# A nanobody against a PilZ domain-containing protein

The site on this PilZ domain-containing protein from Planococcaceae poses a mixed chemical problem. Its strands and loops present aromatic rings and aliphatic side chains alongside glutamates and exposed backbone. A binder has to cover the greasy parts while leaving each polar group either a hydrogen-bond partner or access to water.

The target sequence is: MFYKRLESFRYTFGTPPEITMKIKNASGDIIIYSLLLDISPKGAKVFTEKEIEMVDEFVRLKFILNHEIIIADAKIAWKNQYEEGWLYGVDFERNPIKEMLISNEIRELKEIEMH

The starting binder, a nanobody (VHH), is: QVQLVESGGGMVQPGGSLRLSCAASGFTFSIFSMSWVRRAPGKGPEWVSDIRGLSGSIWYADSVKGRFTISRDNAKNTLYLQMNSLKPEDTALYYCARIVGGSRIRADHWGQGTQVTVSS

Structure prediction before any mutation:
């Protein structure tokens, strides 16, 4: 039996990377650039300068943690205004392969100390 | 619009001091890591110092350790570089840069620069 410890692998970036998010708004599919503040195999916290305007709660994130391009489908779980911008918590769609990939990439980042 | 405006450069003699300032606007300053980069005459850009937005962690190039101090005031949206014990080799155009991470750290915006000249 596999027992998950994925929550223990939350990683906070010292210099947050810029990532892309694909969302659906009234004009169709658009690309938003955001900062990835922290990540775990289950989700992430991102920052945007402008409030995201979307017709549903679903986003597709594309990012690189260390080596691998990761595409993760996610749902907006919460949002809060922060100074002039916005913080969003996203929950990744359950995908054991992606969860393992993210976990491995986080372990590599911690070993490198890339901050 | 992201704007970074450097100031405080000038001419000083070796051993002198200068304090550079960088006024930031058009973005949420407190979230971003910031950097000082310099370009000496006829040379490419040289990294000087970084300061993280969130943690406040600081790094220096070996050539300036112990002489330069980076700091920031998030309430004033301002980045600083205190430069002491200046040497002729410090003569350069100094830029304030906003930096982002990823597979490699890079500057995505910077200002016009402020000139520092150290000579007798």
């Amino acid at each position: 039996m596999f027992y998950k410890r994925l929550e223990s692998f939350r990683y906070t970036f010292g210099t947050p990377p810029e990532i892309t998010m694909k969302i659906k708004n009234a004009s169709g599919d658009i690309i938003i650039y955001s900062l990835l503040l922290d990540i775990s195999p289950k989700g992430a916290k991102v920052f945007t300068e402008k409030e995201i305007e979307m017709v549903d709660e679903f986003v597709r994130l594309k990012f690189i943690l260390n080596h691998e391009i990761i595409i993760a489908d996610a749902k907006i779980a919460w949002k809060n205004q922060y100074e002039e911008g916005w913080l969003y918590g996203v929950d990744f769609e359950r995908n054991p392969i992606k969860e393992m990939l993210i976990s491995n990439e986080i372990r590599e980042l911690k070993e490198i100390e890339m901050h | 619009q992201v704007q970074l405006v450097e100031s405080g450069g000038g001419m000083v003699q070796p051993g002198g001091s200068l304090r550079l300032s960088c006024a930031a606007s058009g973005f949420t300053f407190s979230i971003f890591s910031m950097s000082w980069v310099r370009r000496a005459p006829g040379k490419g850009p040289e990294w000087v110092s970084d300061i993280r937005g969130l943690s406040g962690s600081i790094w220096y190039a070996d050539s300036v350790k112990g002489r330069f101090t980076i700091s920031r005031d998030n309430a004033k949206n301002t980045l600083y570089l205190q430069m002491n014990s200046l040497k002729p080799e410090d003569t350069a155009l100094y830029y304030c840069a906003r930096i982002v991470g990823g597979s490699r750290i890079r500057a995505d915006h910077w200002g016009q620069g402020t000139q520092v000249t150290v000579s007798s």

All structures and binding effects here are computed, not measured, and may be mistaken. Numbering runs sequentially along each chain and follows no antibody scheme. CDR1, CDR2 and CDR3 are the nanobody's binding loops, and every replacement is in the binder. Each mutant is made from, and compared with, the best design so far, called the reference.

## CDR3 and the target's loops

Ser103 in CDR3 only grazes the target's Asn66. Should a mutant with tyrosine in place of Ser103 bind worse than the starting design?

No, it is predicted to bind about as well, and serine stays. Tyrosine also just brushes that asparagine, so its ring seems to add little.

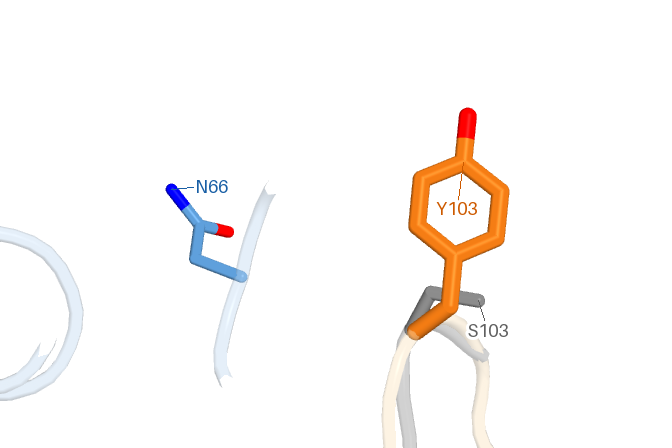
Tyrosine in place of Ser103 near target Asn66, with the old side chain gray, the new one orange and target residues blue. Dashes in these pictures mark polar contacts in a single prediction; only those that persist from model to model count as bonds in the text.

Would proline in place of Ser103, at the same marginal contact, be preferred over the reference?

Yes, it is predicted to bind better and becomes the reference. Pro103 rests against the target's Ile64. Its compact ring probably suits that nonpolar neighbour and may also stiffen the loop.

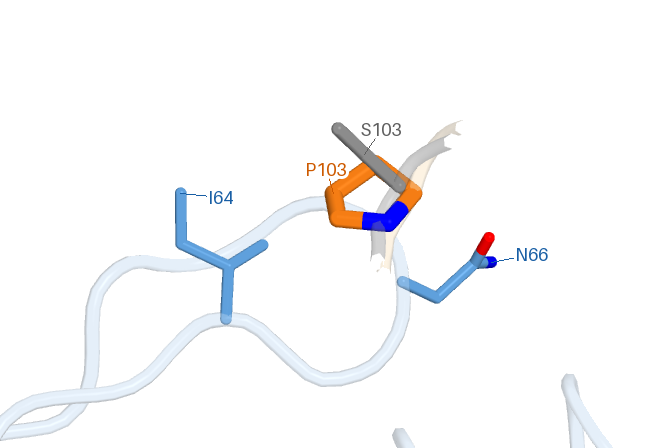
Proline in place of Ser103, with target Ile64 and Asn66.

Ile99 in CDR3 lies against the target's Thr15. What does leucine in place of Ile99 do to affinity?

It raises predicted affinity and is carried forward. Leu99 hardly reaches the threonine, but the binder's Ile105 now settles against it, so the benefit may come indirectly from how the loop sits.

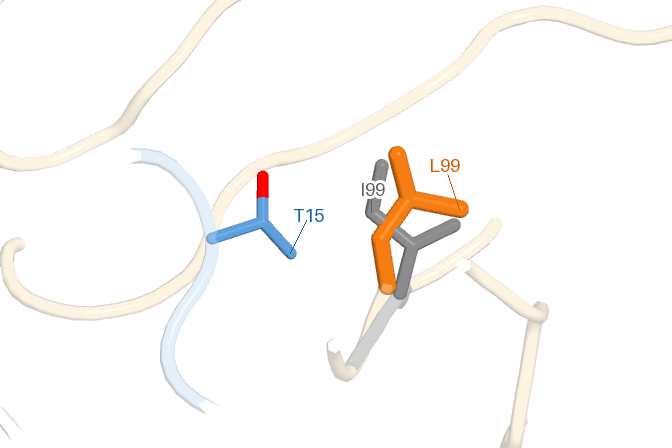
Leucine in place of Ile99, with target Thr15.

With Ile105 now meeting the target's Thr15, should serine in place of Ile105 weaken binding?

Yes, predicted binding is far worse, and isoleucine stays. Serine still touches the threonine, while the binder's Pro103 trades target Ile64 for target Leu109. Losing nonpolar bulk may let CDR3 slip out of position.

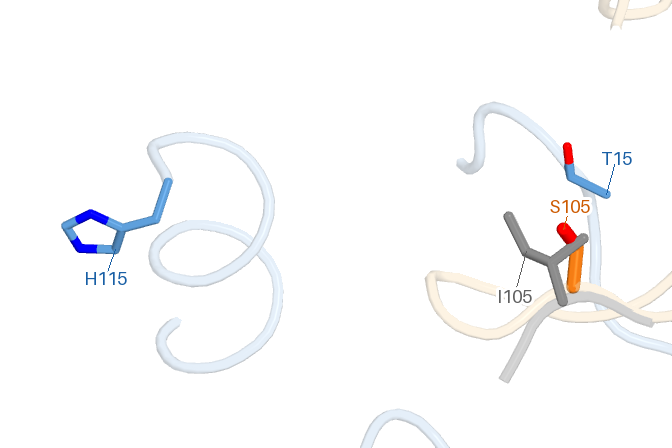
Serine in place of Ile105, with target Thr15 and His115.

## Around the target's Gly14 to Pro17 loop

Arg52 in CDR2 leans on the target's Gly14. Would tyrosine in place of Arg52 be preferred?

No, neither is predicted to bind better, and the reference stands. Tyrosine covers the same glycine, which suggests that this contact does not need a positive charge.

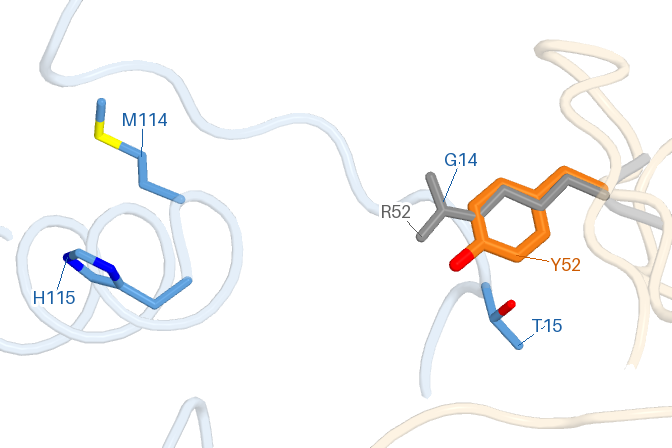
Tyrosine in place of Arg52, with target Gly14, Thr15, Met114 and His115.

Gly102 in CDR3 makes glancing contact with the target's Pro17. How does valine in place of Gly102 affect affinity?

It lowers predicted affinity sharply, so glycine stays. Valine reaches the target's Phe13 and Leu109, but the binder's Pro103 loses target Ile64. A branched side chain probably distorts the loop at a cost the new contacts cannot repay.

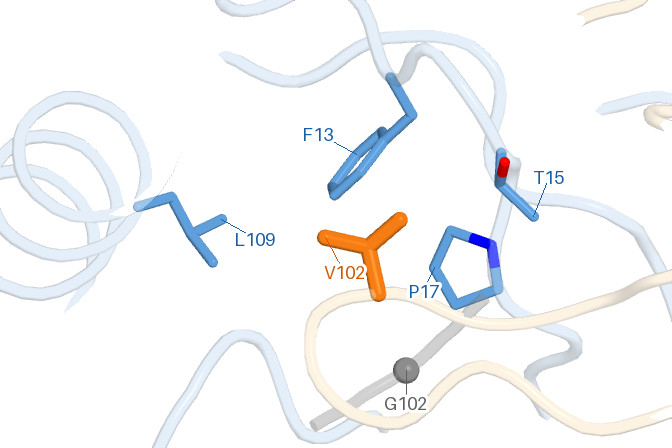
Valine in place of Gly102, with target Phe13, Thr15, Pro17 and Leu109.

Should aspartate in place of Ile105, which rests on the target's Thr15, bind worse than the reference?

Yes, it is expected to bind worse and is dropped. Aspartate keeps the contact, as serine does, so nonpolar character seems to matter beyond mere touching. The contacts do not establish why serine costs more.

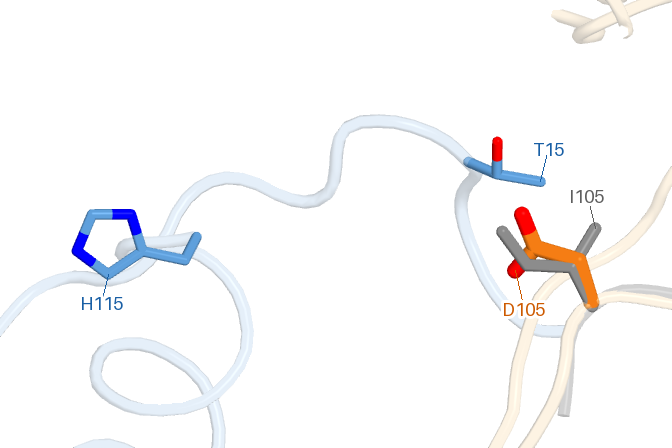
Aspartate in place of Ile105, with target Thr15 and His115.

## CDR1, CDR2 and the target's strands

Thr28 in CDR1 nestles against the target's Phe47, Tyr82 and Glu83, and hydrogen-bonds to target Glu49 through both backbone and side chain. Would histidine in place of Thr28 be preferred?

No, the reference is predicted to bind far better. The mutant cannot be placed reliably on the target, so its contacts are unknown. The ring may be too large for the space.

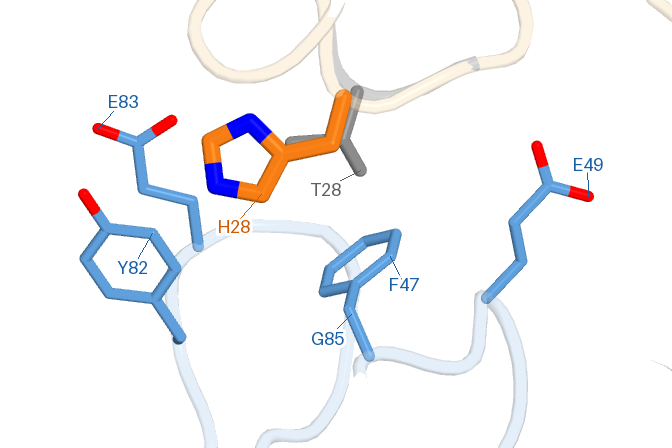
Histidine in place of Thr28, with target Phe47, Glu49, Tyr82 and Glu83.

What does asparagine in place of Thr28 do to affinity at this same aromatic and acidic patch?

It greatly lowers predicted affinity, and threonine stays. Again no dependable bound arrangement emerges. Asparagine is fairly small and can hydrogen-bond, so the site may need threonine's particular placement of hydroxyl and methyl groups.

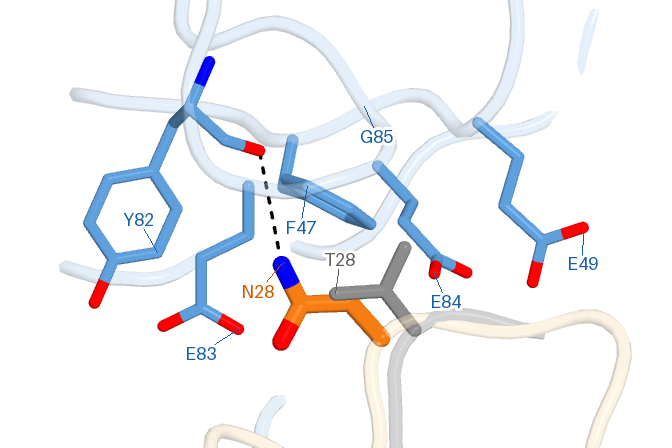
Asparagine in place of Thr28, with target Phe47, Glu49, Tyr82 and Glu83.

Phe32 in CDR1 sits against the target's Leu35, and Arg52 in CDR2 against the target's Gly14. Should a mutant with tyrosine in place of Phe32 and lysine in place of Arg52 bind worse?

No, it is predicted to bind better, and both replacements enter the reference. Each new residue keeps its predecessor's partner. The contacts therefore do not explain the gain, and neither replacement can be credited alone.

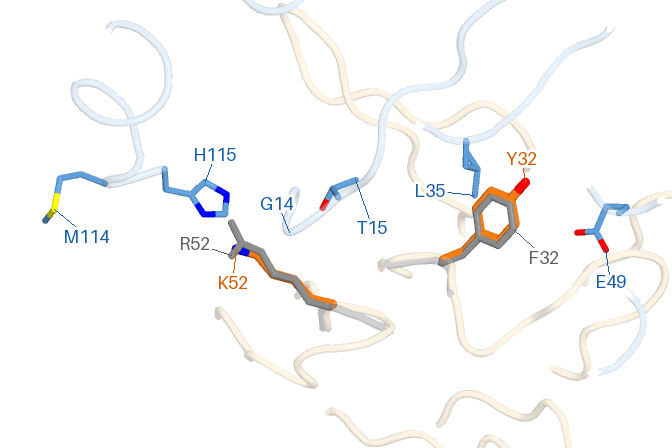
Tyrosine in place of Phe32 and lysine in place of Arg52, with target Gly14, Thr15, Leu35 and Glu49.

Would isoleucine in place of Tyr32, whose ring now covers the target's Leu35, be preferred?

No, the reference is expected to bind better and is retained. Isoleucine only skims the leucine, probably because it lacks the reach and broad face of an aromatic side chain.

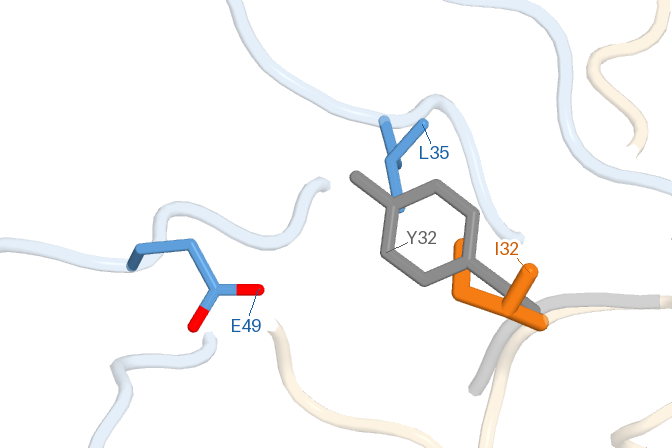
Isoleucine in place of Tyr32, with target Leu35 and Glu49.

The binder's Thr28 still bonds to target Glu49 and touches target Phe47, Tyr82 and Glu83. What does tryptophan in place of Thr28 do to affinity?

Predicted affinity falls steeply, and the mutant is set aside. Its position on the target is uncertain, as with histidine and asparagine. All three results suggest a closely fitted site that needs threonine's shape as well as its polarity.

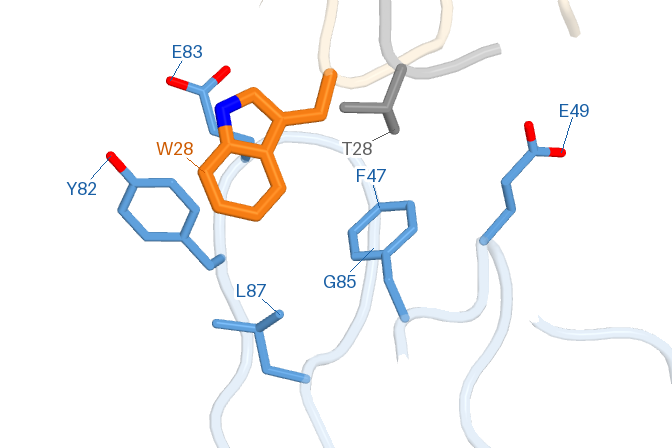
Tryptophan in place of Thr28, with target Phe47, Glu49, Tyr82 and Glu83.

Ser30 in CDR1 hydrogen-bonds to the target's Tyr82 and Glu83. Should glutamine in place of Ser30 weaken binding?

Yes, modelled binding is worse, so serine stays. Glutamine lies against both residues and keeps the bond to the tyrosine, but loses the one to the glutamate. A short hydroxyl side chain seems better placed to bridge them.

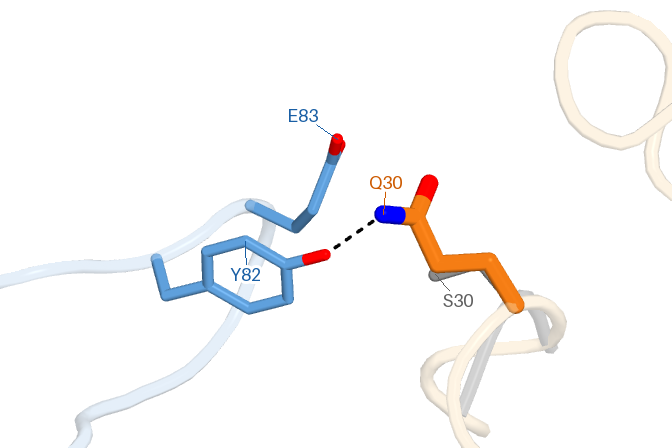
Glutamine in place of Ser30, with target Tyr82 and Glu83.

## CDR3 and CDR2 near the target's Pro16

Gly101 in CDR3 forms backbone-to-backbone hydrogen bonds with the target's Thr15 and Pro16, while Asp50 in CDR2 has no lasting target contact. Would tyrosine in place of Asp50, together with serine in place of Gly101, be preferred?

No, predicted binding is far better for the reference. Tyr50 finds no regular partner either. Ser101 touches target Thr15, hydrogen-bonds to its backbone, and makes main-chain bonds with target Pro16 and Glu18. The binder's Leu54 also gains contact with that proline. These contacts do not explain the loss, which could reflect strain from either replacement.

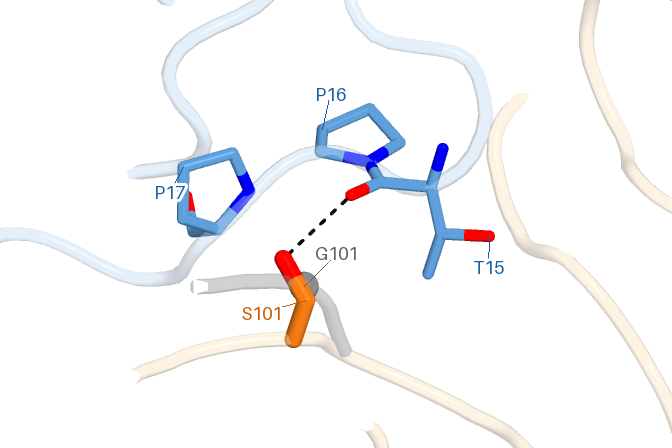
Serine in place of Gly101, with target Thr15, Pro16 and Pro17.

Beside the backbone bonds of Gly101, the binder's Pro103 now rests on the target's Ile64 and Asn66. What do serine in place of Gly101 and alanine in place of Pro103 together do to affinity?

They lower predicted affinity greatly, and neither is kept. Ser101 touches target Thr15 and bonds to the backbone there and at target Pro16, while Ala103 makes no consistent contact. Losing the proline may contribute, but its effect cannot be separated from the serine's.

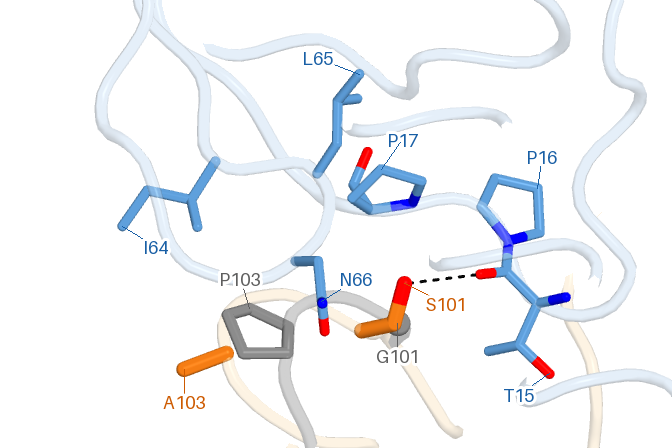
Serine in place of Gly101 and alanine in place of Pro103, with target Thr15, Pro16, Ile64 and Asn66.

Should valine in place of Gly101 alone, where the binder's backbone pairs with target Thr15 and Pro16, bind worse?

Yes, it is predicted to bind far worse, and glycine stays. No trustworthy bound structure results. Such close backbone pairing may leave little room for a side chain, which would also fit both mutants carrying serine here.

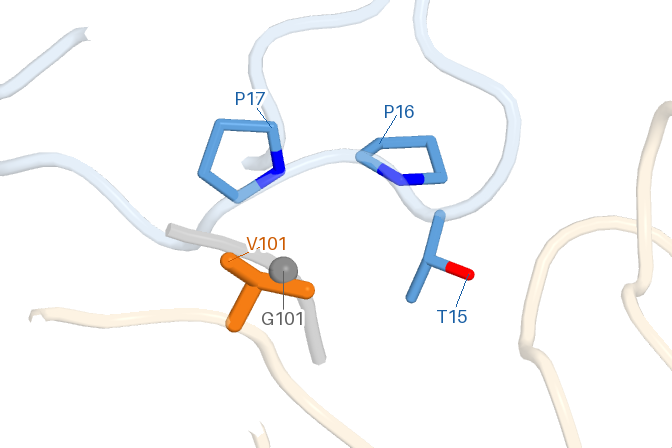
Valine in place of Gly101, with target Thr15, Pro16 and Pro17.

Leu54 in CDR2 has no persistent target contact in the reference. Would tryptophan in place of Leu54 be preferred?

No, the two are predicted to bind about equally, so leucine stays. Tryptophan reaches the target's Tyr82, but the added contact apparently brings no net benefit.

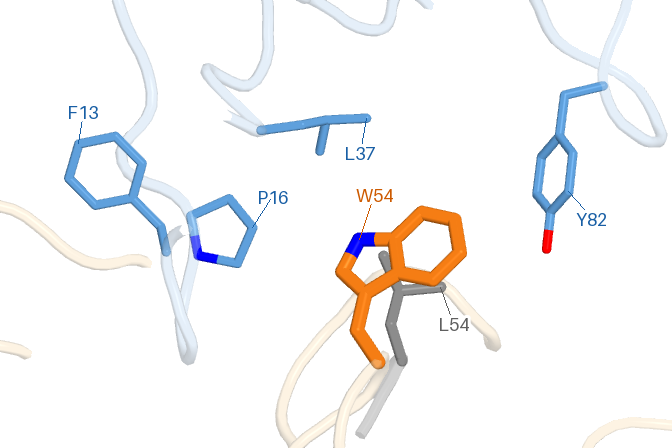
Tryptophan in place of Leu54, with target Phe13, Pro16, Leu37 and Tyr82.

## The whole interface

The best design overall carries Tyr32, Lys52, Leu99 and Pro103. It is predicted to bind far better than the start, and its interface is modelled with confidence.

Its sequence is: QVQLVESGGGMVQPGGSLRLSCAASGFTFSIYSMSWVRRAPGKGPEWVSDIKGLSGSIWYADSVKGRFTISRDNAKNTLYLQMNSLKPEDTALYYCARLVGGPRIRADHWGQGTQVTVSS

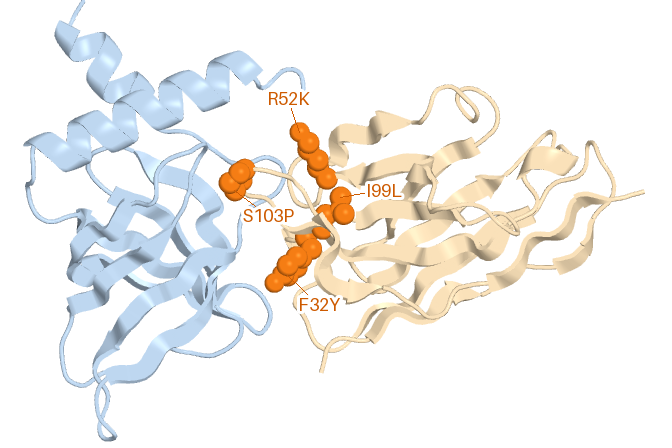
The whole final complex, with the target pale blue, the binder pale orange and side chains that differ from the start as orange spheres.

In CDR1, the predictions favor small hydroxyl side chains where the target mixes rings with acids: Thr28 at target Phe47 and Glu49, and Ser30 bridging target Tyr82 and Glu83. They also favor an aromatic residue at binder position 32, over target Leu35. The binder's Ile31 meets target Phe47 and Tyr82, and its Ser33 bonds to target Gly14 and Thr15, though neither is varied here. CDR2 appears more tolerant at positions 52 and 54.

In CDR3, the predictions favor glycine at 101 for backbone pairing and at 102 beside it, proline at 103 against target Ile64 and Asn66, and leucine at 99 with nonpolar Ile105 on target Thr15. They argue against replacing Thr28, lengthening Ser30, adding side chains to those glycines or making position 105 polar. In these models, extra contacts are no substitute for the close fit of the binder's small residues.